The problem at this site on Periweissella shikimate kinase is mixed chemistry. Its largely helical surface sets nonpolar side chains among charged ones, so a binder has to cover the greasy patches without stranding a charge. All structures here are modeled, and every effect on binding is a prediction rather than a measurement.

Target: MQIILVGFMGVGKTTAGQLLANTLNEPFIDLDVEFTKVTNLTPGEFMRQFSEARFRDVEQRILKMQLEQPQAIISSGGGVLTLATSQILIQRSNYYVIYLASNFDINMARLKGDSEQRPLMTELTDQGLHELWQMRQTHYQEVADLTVNTNGLTPQEIVAKIISKIDEEQMHG

Starting minibinder, 70 residues: QMSMEEMFDLLIIVFFPGAESGEEEEEEEDVSEEALEELFLHITKHFGFSDEEIAELRRMLKEFEEELAQ

This is the structural model for those sequences.
Amino acid sequence: MQIILVGFMGVGKTTAGQLLANTLNEPFIDLDVEFTKVTNLTPGEFMRQFSEARFRDVEQRILKMQLEQPQAIISSGGGVLTLATSQILIQRSNYYVIYLASNFDINMARLKGDSEQRPLMTELTDQGLHELWQMRQTHYQEVADLTVNTNGLTPQEIVAKIISKIDEEQMHG
Amino acid sequence: QMSMEEMFDLLIIVFFPGAESGEEEEEEEDVSEEALEELFLHITKHFGFSDEEIAELRRMLKEFEEELAQ
Repeated sequence: MQIILVGFMGVGKTTAGQLLANTLNEPFIDLDVEFTKVTNLTPGEFMRQFSEARFRDVEQRILKMQLEQPQAIISSGGGVLTLATSQILIQRSNYYVIYLASNFDINMARLKGDSEQRPLMTELTDQGLHELWQMRQTHYQEVADLTVNTNGLTPQEIVAKIISKIDEEQMHG
Repeated sequence: QMSMEEMFDLLIIVFFPGAESGEEEEEEEDVSEEALEELFLHITKHFGFSDEEIAELRRMLKEFEEELAQ
């Protein structure tokens, strides 16, 4: 099973992704964790020491490496579709793209409860974050094979929805 | 298991951003040589390259840098 989860930060991609991977008995890959393993820097640390542009180039190369995995559930970073060439990489891959969608307010409530923040969270006003969310939502929608509204759902309910949709589409040979 | 060629391609992306497009004038005023060296060593060791392979990668990067200057 080859699945990549996309969605804005705070939507719970990692939690839902890990649970989905456990349920399907597939390897789980968190792209931000892979970035950190390769560079010894979190995405935020890397952007501070170097630049966002350099971060996006390295992120794309690591994404490309992970999309070559024959079996995986991948949780992507919130900005993974920033480069148009990364959108193309995902669309040309064999990975099924699931967009985990939620309200901006729900995303922000989860992010504000976290003491560690991504660089963009500390550099943007609330209005700037809303505009970023709207722009990224468009990109997620453009690449998604399946959109799951996560509002009011537990991780278990999100996973159940995903599995139900996958079973409908893949059980018909 | 990453090949030397694949490692070199990754290092080019890390150390020479925009080299393929010919645009290197990102305004990166505060990038330290120590930070780049630490990054180089961590990446190469993460993928299991030997000291000899790391030395060869340094030569390949230096040659690439010299070609860009021409």

## Candidate 1: H46M

Our model suggests that H46M severely hinders recognition of the target. Binder His46, on helix 2, lies against target Lys37 and Val38 and hydrogen-bonds to the Lys37 backbone. Methionine probably replaces that polar ring poorly, though the variant has no reliable pose to inspect.

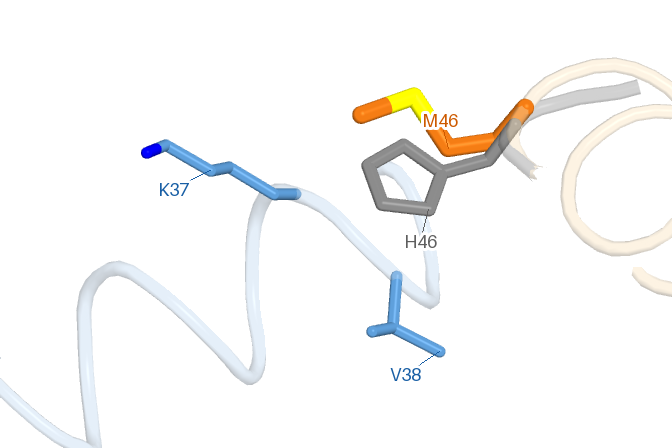
H46M near target Lys37 and Val38, with the old side chain gray, the new one orange and target residues blue. These views use one predicted model apiece and draw its polar contacts as dashes; the text counts only contacts that most of the models share.

## Candidate 2: V14A

Predicted affinity for V14A stays about the same. This helix 1 residue hydrogen-bonds to target Arg54 through its backbone, which alanine does too. The starting sequence remains the working design.

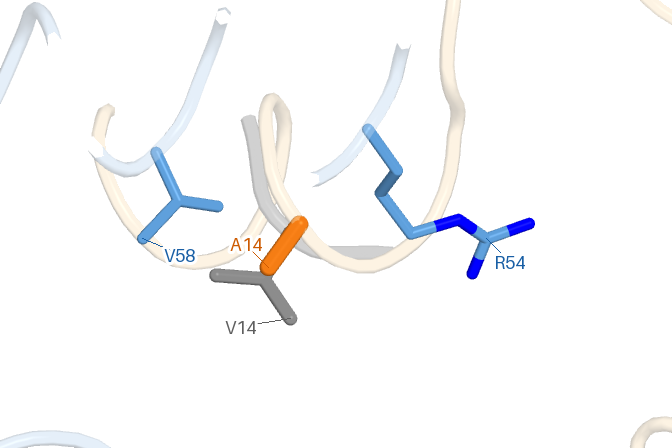
V14A beside target Arg54 and Val58.

## Candidate 3: I13A

According to the structural model, I13A increases binding. On helix 1, alanine keeps isoleucine's contacts with target Asp57 and Val58 but gives up Arg61. The backbones of binder Asp9 and Gly18 gain hydrogen bonds to Arg61 and Asp57 respectively, so the smaller residue may allow closer seating. Although binder Glu6 now approaches the like-charged target Glu68, this becomes the working design.

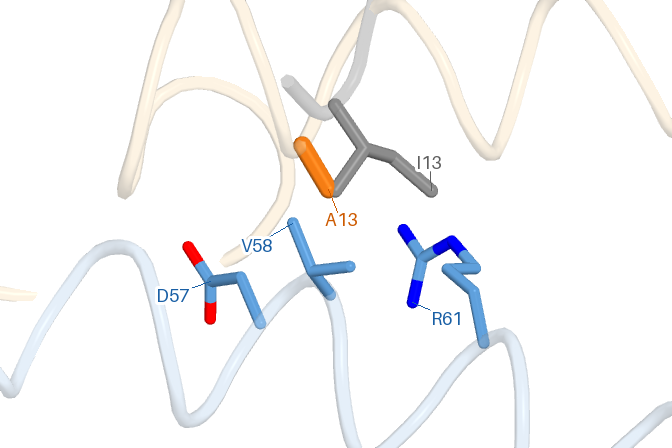
I13A with target Asp57, Val58 and Arg61.

## Candidate 4: L39F and F47L

The L39F/F47L variant is predicted to bind far worse. On helix 2, Leu39 nestles against target Thr39, Phe46 and Phe50, whereas phenylalanine only grazes Val38. Leu47 keeps Val38 but trades target Met65 for Lys37. The binder shifts and helix 1 loses contacts with Arg61 and Asp57, perhaps because the ring cannot fit leucine's niche.

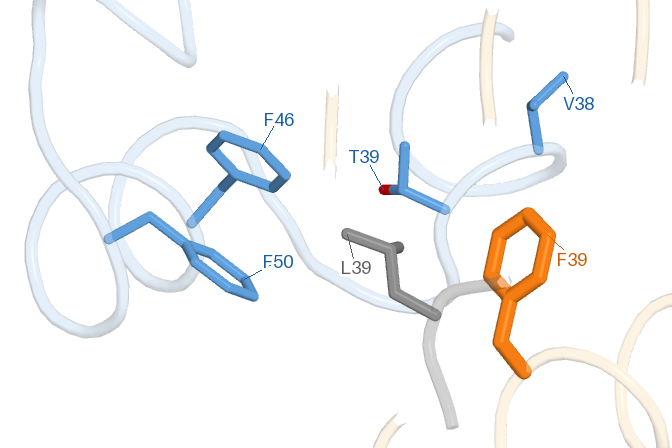
L39F with target Val38, Thr39, Phe46 and Phe50.

## Candidate 5: L10Y

Our model suggests that L10Y greatly hinders recognition. On helix 1, tyrosine extends leucine's contact with target Arg61 to Ile62 and Met65, but binder Asp9 loses its backbone bond to Arg61. The ring may be awkward to accommodate in these surroundings.

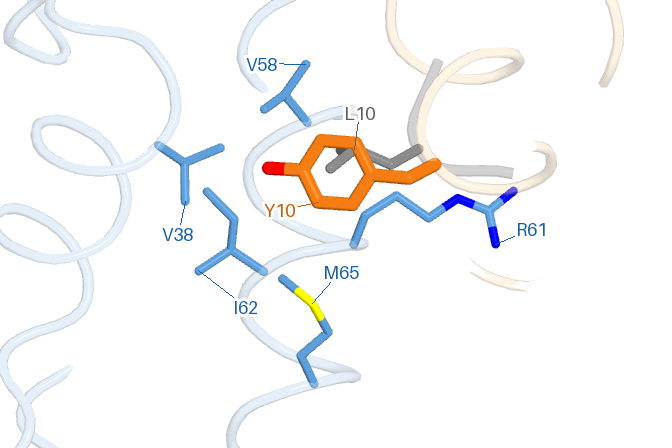
L10Y among target Val38, Val58, Arg61, Ile62 and Met65.

## Candidate 6: M2P and H46Y

Predicted affinity goes up with M2P and H46Y. In the N-terminal loop, proline retains the contact with target Met65, which binder Leu10 now reaches too. His46 has by now lost its hydrogen bond, and tyrosine covers the same target Lys37 and Val38 while adding one to Glu34. That plausibly helps, although either mutation could be responsible. Both are carried forward.

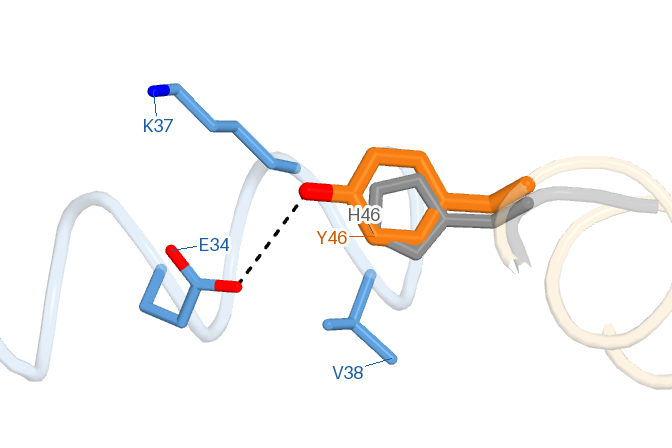
H46Y with target Glu34, Lys37 and Val38.

## Candidate 7: P2L and H42L

According to the structural model, P2L with H42L sharply decreases binding, leaving no trustworthy pose. Pro2 touches target Met65, while His42 on helix 2 contacts target Thr39 and Asn40 and hydrogen-bonds to the Lys37 backbone. Leucine's side chain cannot make that bond, making H42L the likelier cause.

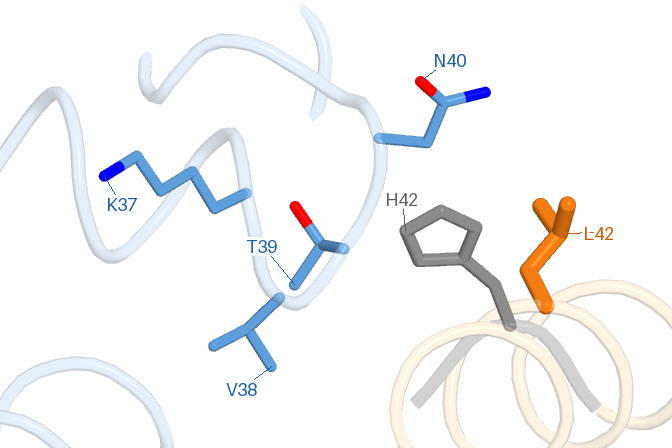
H42L beside target Lys37, Val38, Thr39 and Asn40.

## Candidate 8: F15N and Y46E

The F15N/Y46E variant is expected to bind worse. Helix 1 position 15 only brushes target Arg54 either way. Glu46 keeps target Lys37 but loses Val38 and the bond to Glu34, whose negative charge may repel it.

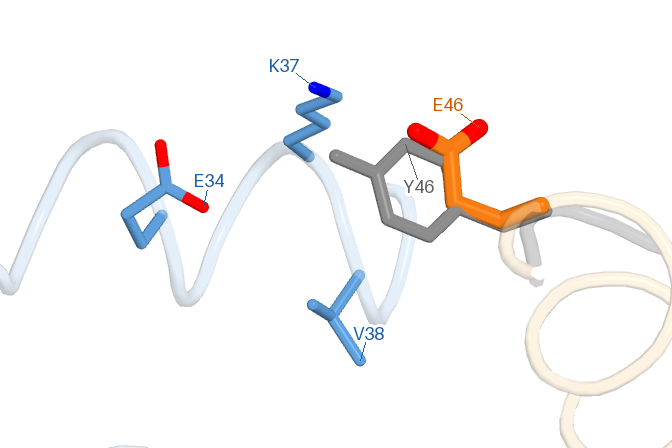
Y46E near target Glu34, Lys37 and Val38.

## Candidate 9: E20N, L39K and H42N

Our model suggests that E20N, L39K and H42N together badly hinder recognition, and it cannot place the binder reliably. They remove loop Glu20's salt bridge to target Arg61, put a charge where Leu39 meets the target's phenylalanines, and shorten the hydrogen-bonding side chain at 42. Burying lysine looks especially costly, but the effects are inseparable.

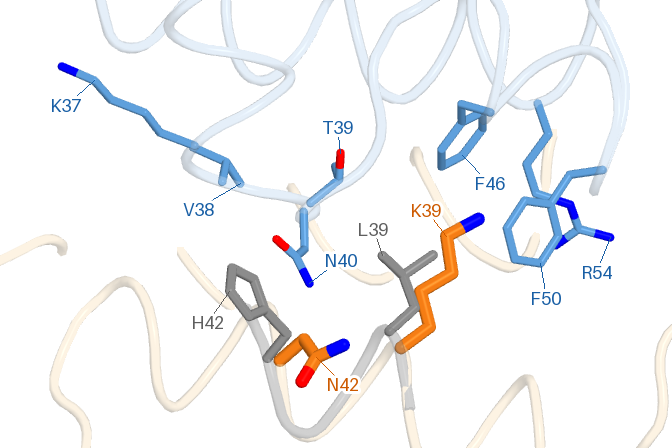
L39K and H42N, laid onto the earlier design's pose, with target Lys37 to Asn40, Phe46, Phe50 and Arg54.

## Candidate 10: E28W, A35Q and Y46S

Predicted affinity drops steeply with E28W, A35Q and Y46S, and no dependable pose emerges. Tryptophan removes a loop salt bridge to target Arg54, glutamine enlarges a helix 2 residue facing target Phe50, and serine is probably too small to cover target Lys37 and Val38. Any could contribute.

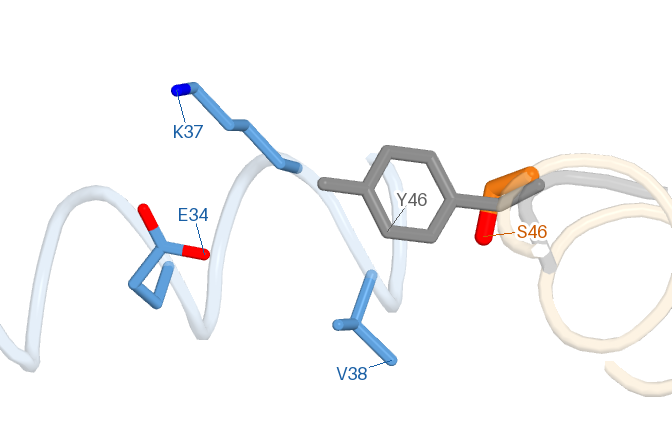
Y46S with target Glu34, Lys37 and Val38.

## Candidate 11: A13Y and E28Y

According to the structural model, A13Y with E28Y decreases binding. Tyr13 keeps target Asp57 but exchanges Val58 for Arg61. Tyr28 replaces the salt bridge to target Arg54 with a backbone hydrogen bond and touches Ala53. A new salt bridge from binder Asp9 to Arg61 apparently fails to compensate.

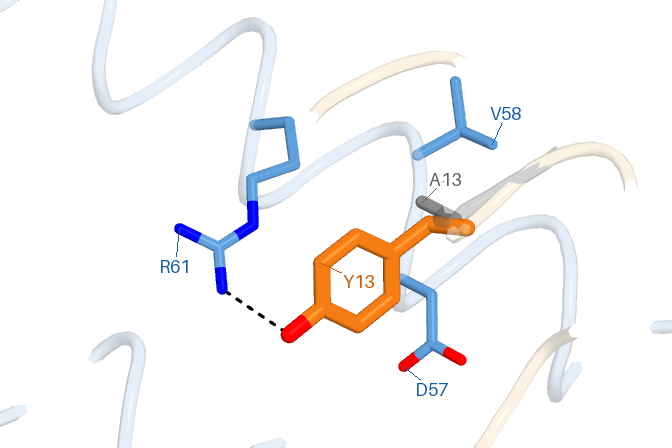
A13Y beside target Asp57, Val58 and Arg61.

## Candidate 12: E20L, S21T and E28D

The E20L/S21T/E28D variant is predicted to bind better and becomes the working design. These loop mutations give up the salt bridges to target Arg61 and Arg54. Leu20 just skims Arg61, Asp28 has no stable partner, and Thr21, unlike serine, lightly touches target Asp57, Gln60, Leu83 and Thr85. Such faint contacts don't explain the gain.

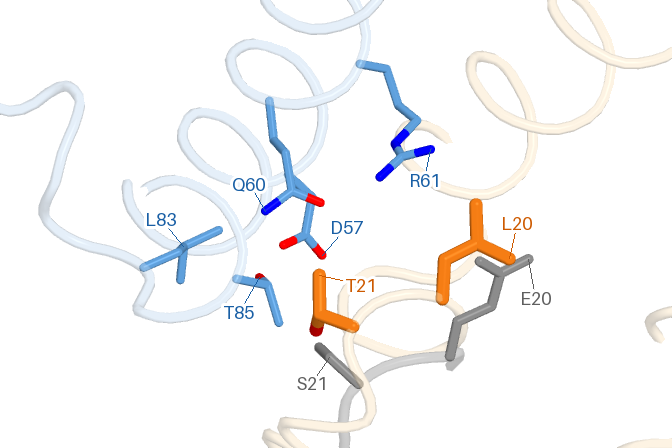
S21T and E20L with target Asp57, Gln60, Arg61, Leu83 and Thr85.

## Candidate 13: P2M, L20G and Y46H

Our model suggests that P2M, L20G and Y46H together hinder recognition. Met2 still meets target Met65, Gly20 loses the slight touch on Arg61, and His46 regains its bond to the Lys37 backbone. Binder Phe47 replaces Leu10 against Met65, so the helices may sit less favorably.

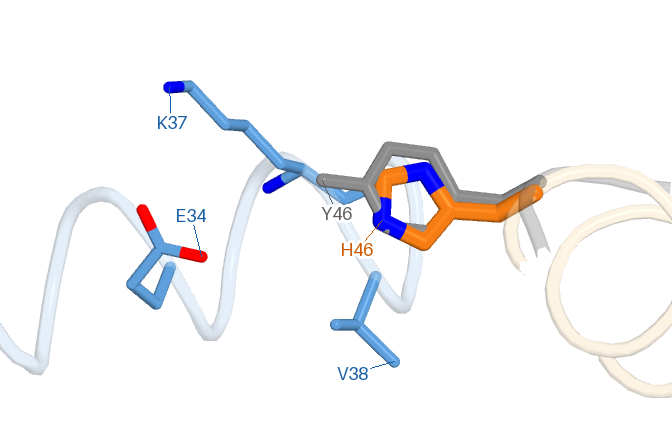
Y46H with target Glu34, Lys37 and Val38.

## Candidate 14: L10Y, E29R and I43A

Predicted affinity is about unchanged with L10Y, E29R and I43A, so none is kept. Tyr10 retains target Val58 and Met65, leaves Arg61 and adds Val38 and Ile62, while Ala43 on helix 2 mostly withdraws from Val38. Loop Arg29 grazes target Phe50, and binder Asp9 forms a salt bridge with Arg61. Trimming Ile43 may make room for the tyrosine that fared badly in candidate 5, though the background also differs.

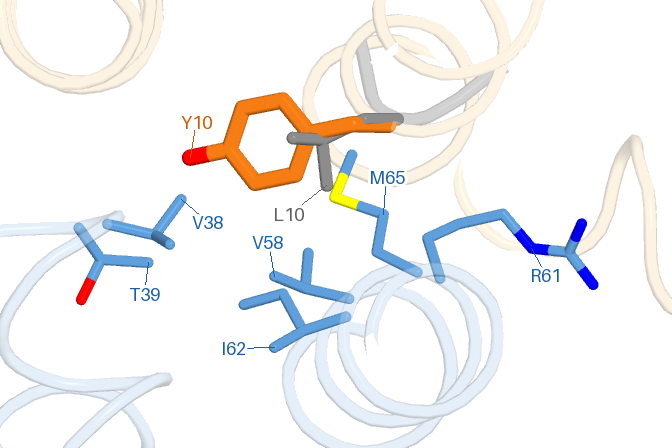
L10Y among target Val38, Thr39, Val58, Arg61, Ile62 and Met65.

## Candidate 15: F47L

According to the structural model, F47L decreases binding. Phenylalanine rests against target Val38, which leucine scarcely reaches. The ring's extra nonpolar surface seems to matter.

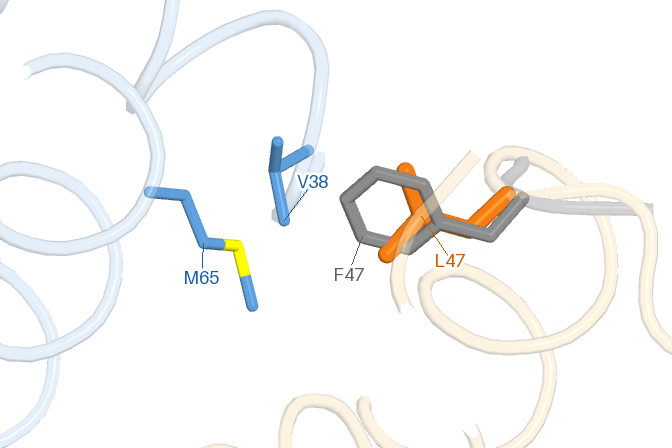
F47L near target Val38 and Met65.

## Candidate 16: A13I, T21S and Y46H

The A13I/T21S/Y46H variant is expected to bind much worse. Ile13 reaches target Arg61 again, Ser21 loses threonine's light contacts, and His46 bonds to the target Lys37 backbone. Binder Gly18 loses its bond to Asp57, and Phe47 again replaces Leu10 at Met65. Crowding at 13 would fit candidate 3, though the other reversions may contribute.

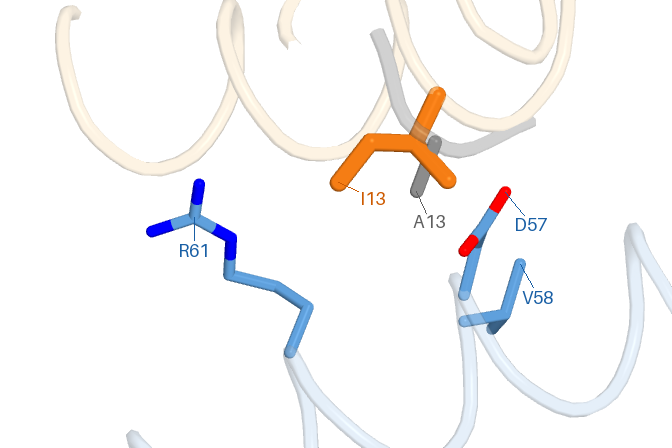
A13I with target Asp57, Val58 and Arg61.

## Candidate 17: A13Y

Our model suggests that A13Y alone hinders recognition. Tyrosine again swaps target Val58 for Arg61, and binder Gly18's backbone bond to Asp57 disappears. Bulk here probably holds the binder away from the surface.

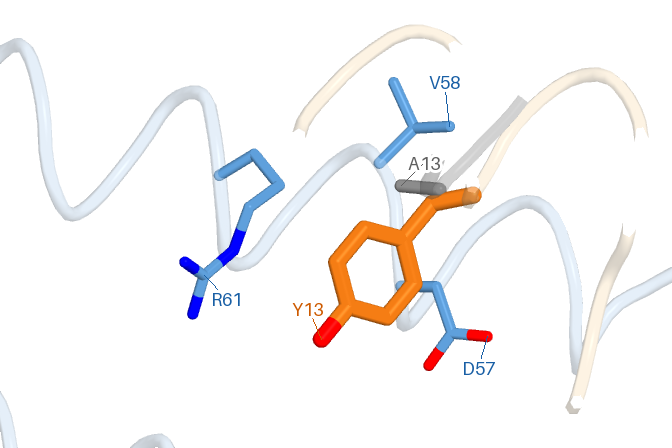
A13Y against target Asp57, Val58 and Arg61.

## Candidate 18: A35R

Predicted affinity for A35R stays roughly level. Arginine preserves alanine's contact with target Phe50 and adds a hydrogen bond to the Gln49 backbone, perhaps too exposed to water to be worth much. It is not kept.

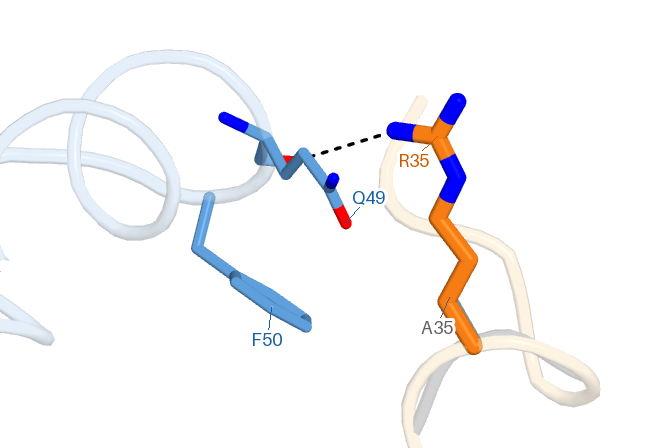
A35R beside target Gln49 and Phe50.

## What the target wants

The best design is candidate 12, which carries M2P, I13A, E20L, S21T, E28D and H46Y. It has a confidently modeled interface and is predicted to bind far better than the start.

Final sequence: QPSMEEMFDLLIAVFFPGALTGEEEEEDEDVSEEALEELFLHITKYFGFSDEEIAELRRMLKEFEEELAQ

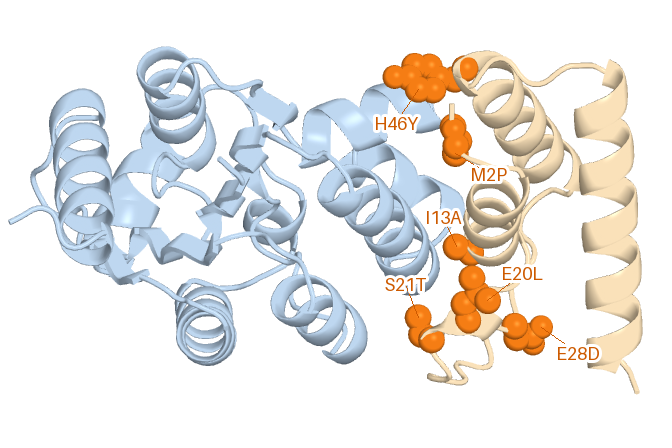
The final complex, target pale blue and binder pale orange, with side chains that differ from the start as orange spheres.

On binder helix 1, the predictions favor a small residue at 13, facing target Asp57 and Val58, and leucine at 10, against Val58, Arg61 and Met65. Position 14 bonds through its backbone and tolerates alanine.

On helix 2, they favor aromatic rings at 46 and 47 over target Val38, with tyrosine at 46 also covering Lys37. Its Glu34 bond is absent from the final model, so that bond appears dispensable. Leu39, against the target's phenylalanines, and His42, bonded to the Lys37 backbone, look worth preserving, although neither is mutated alone. Position 35 accepts alanine or arginine.

In the loops, the predictions favor Pro2 and the Leu20, Thr21 and Asp28 set, each seen to help only alongside other mutations. The salt bridges from 20 and 28 appear unnecessary.

The models argue against bulk at 13, tyrosine at 10 without other changes, leucine at 47 and, more tentatively, a ring or charge at 39 and nonaromatic residues at 46.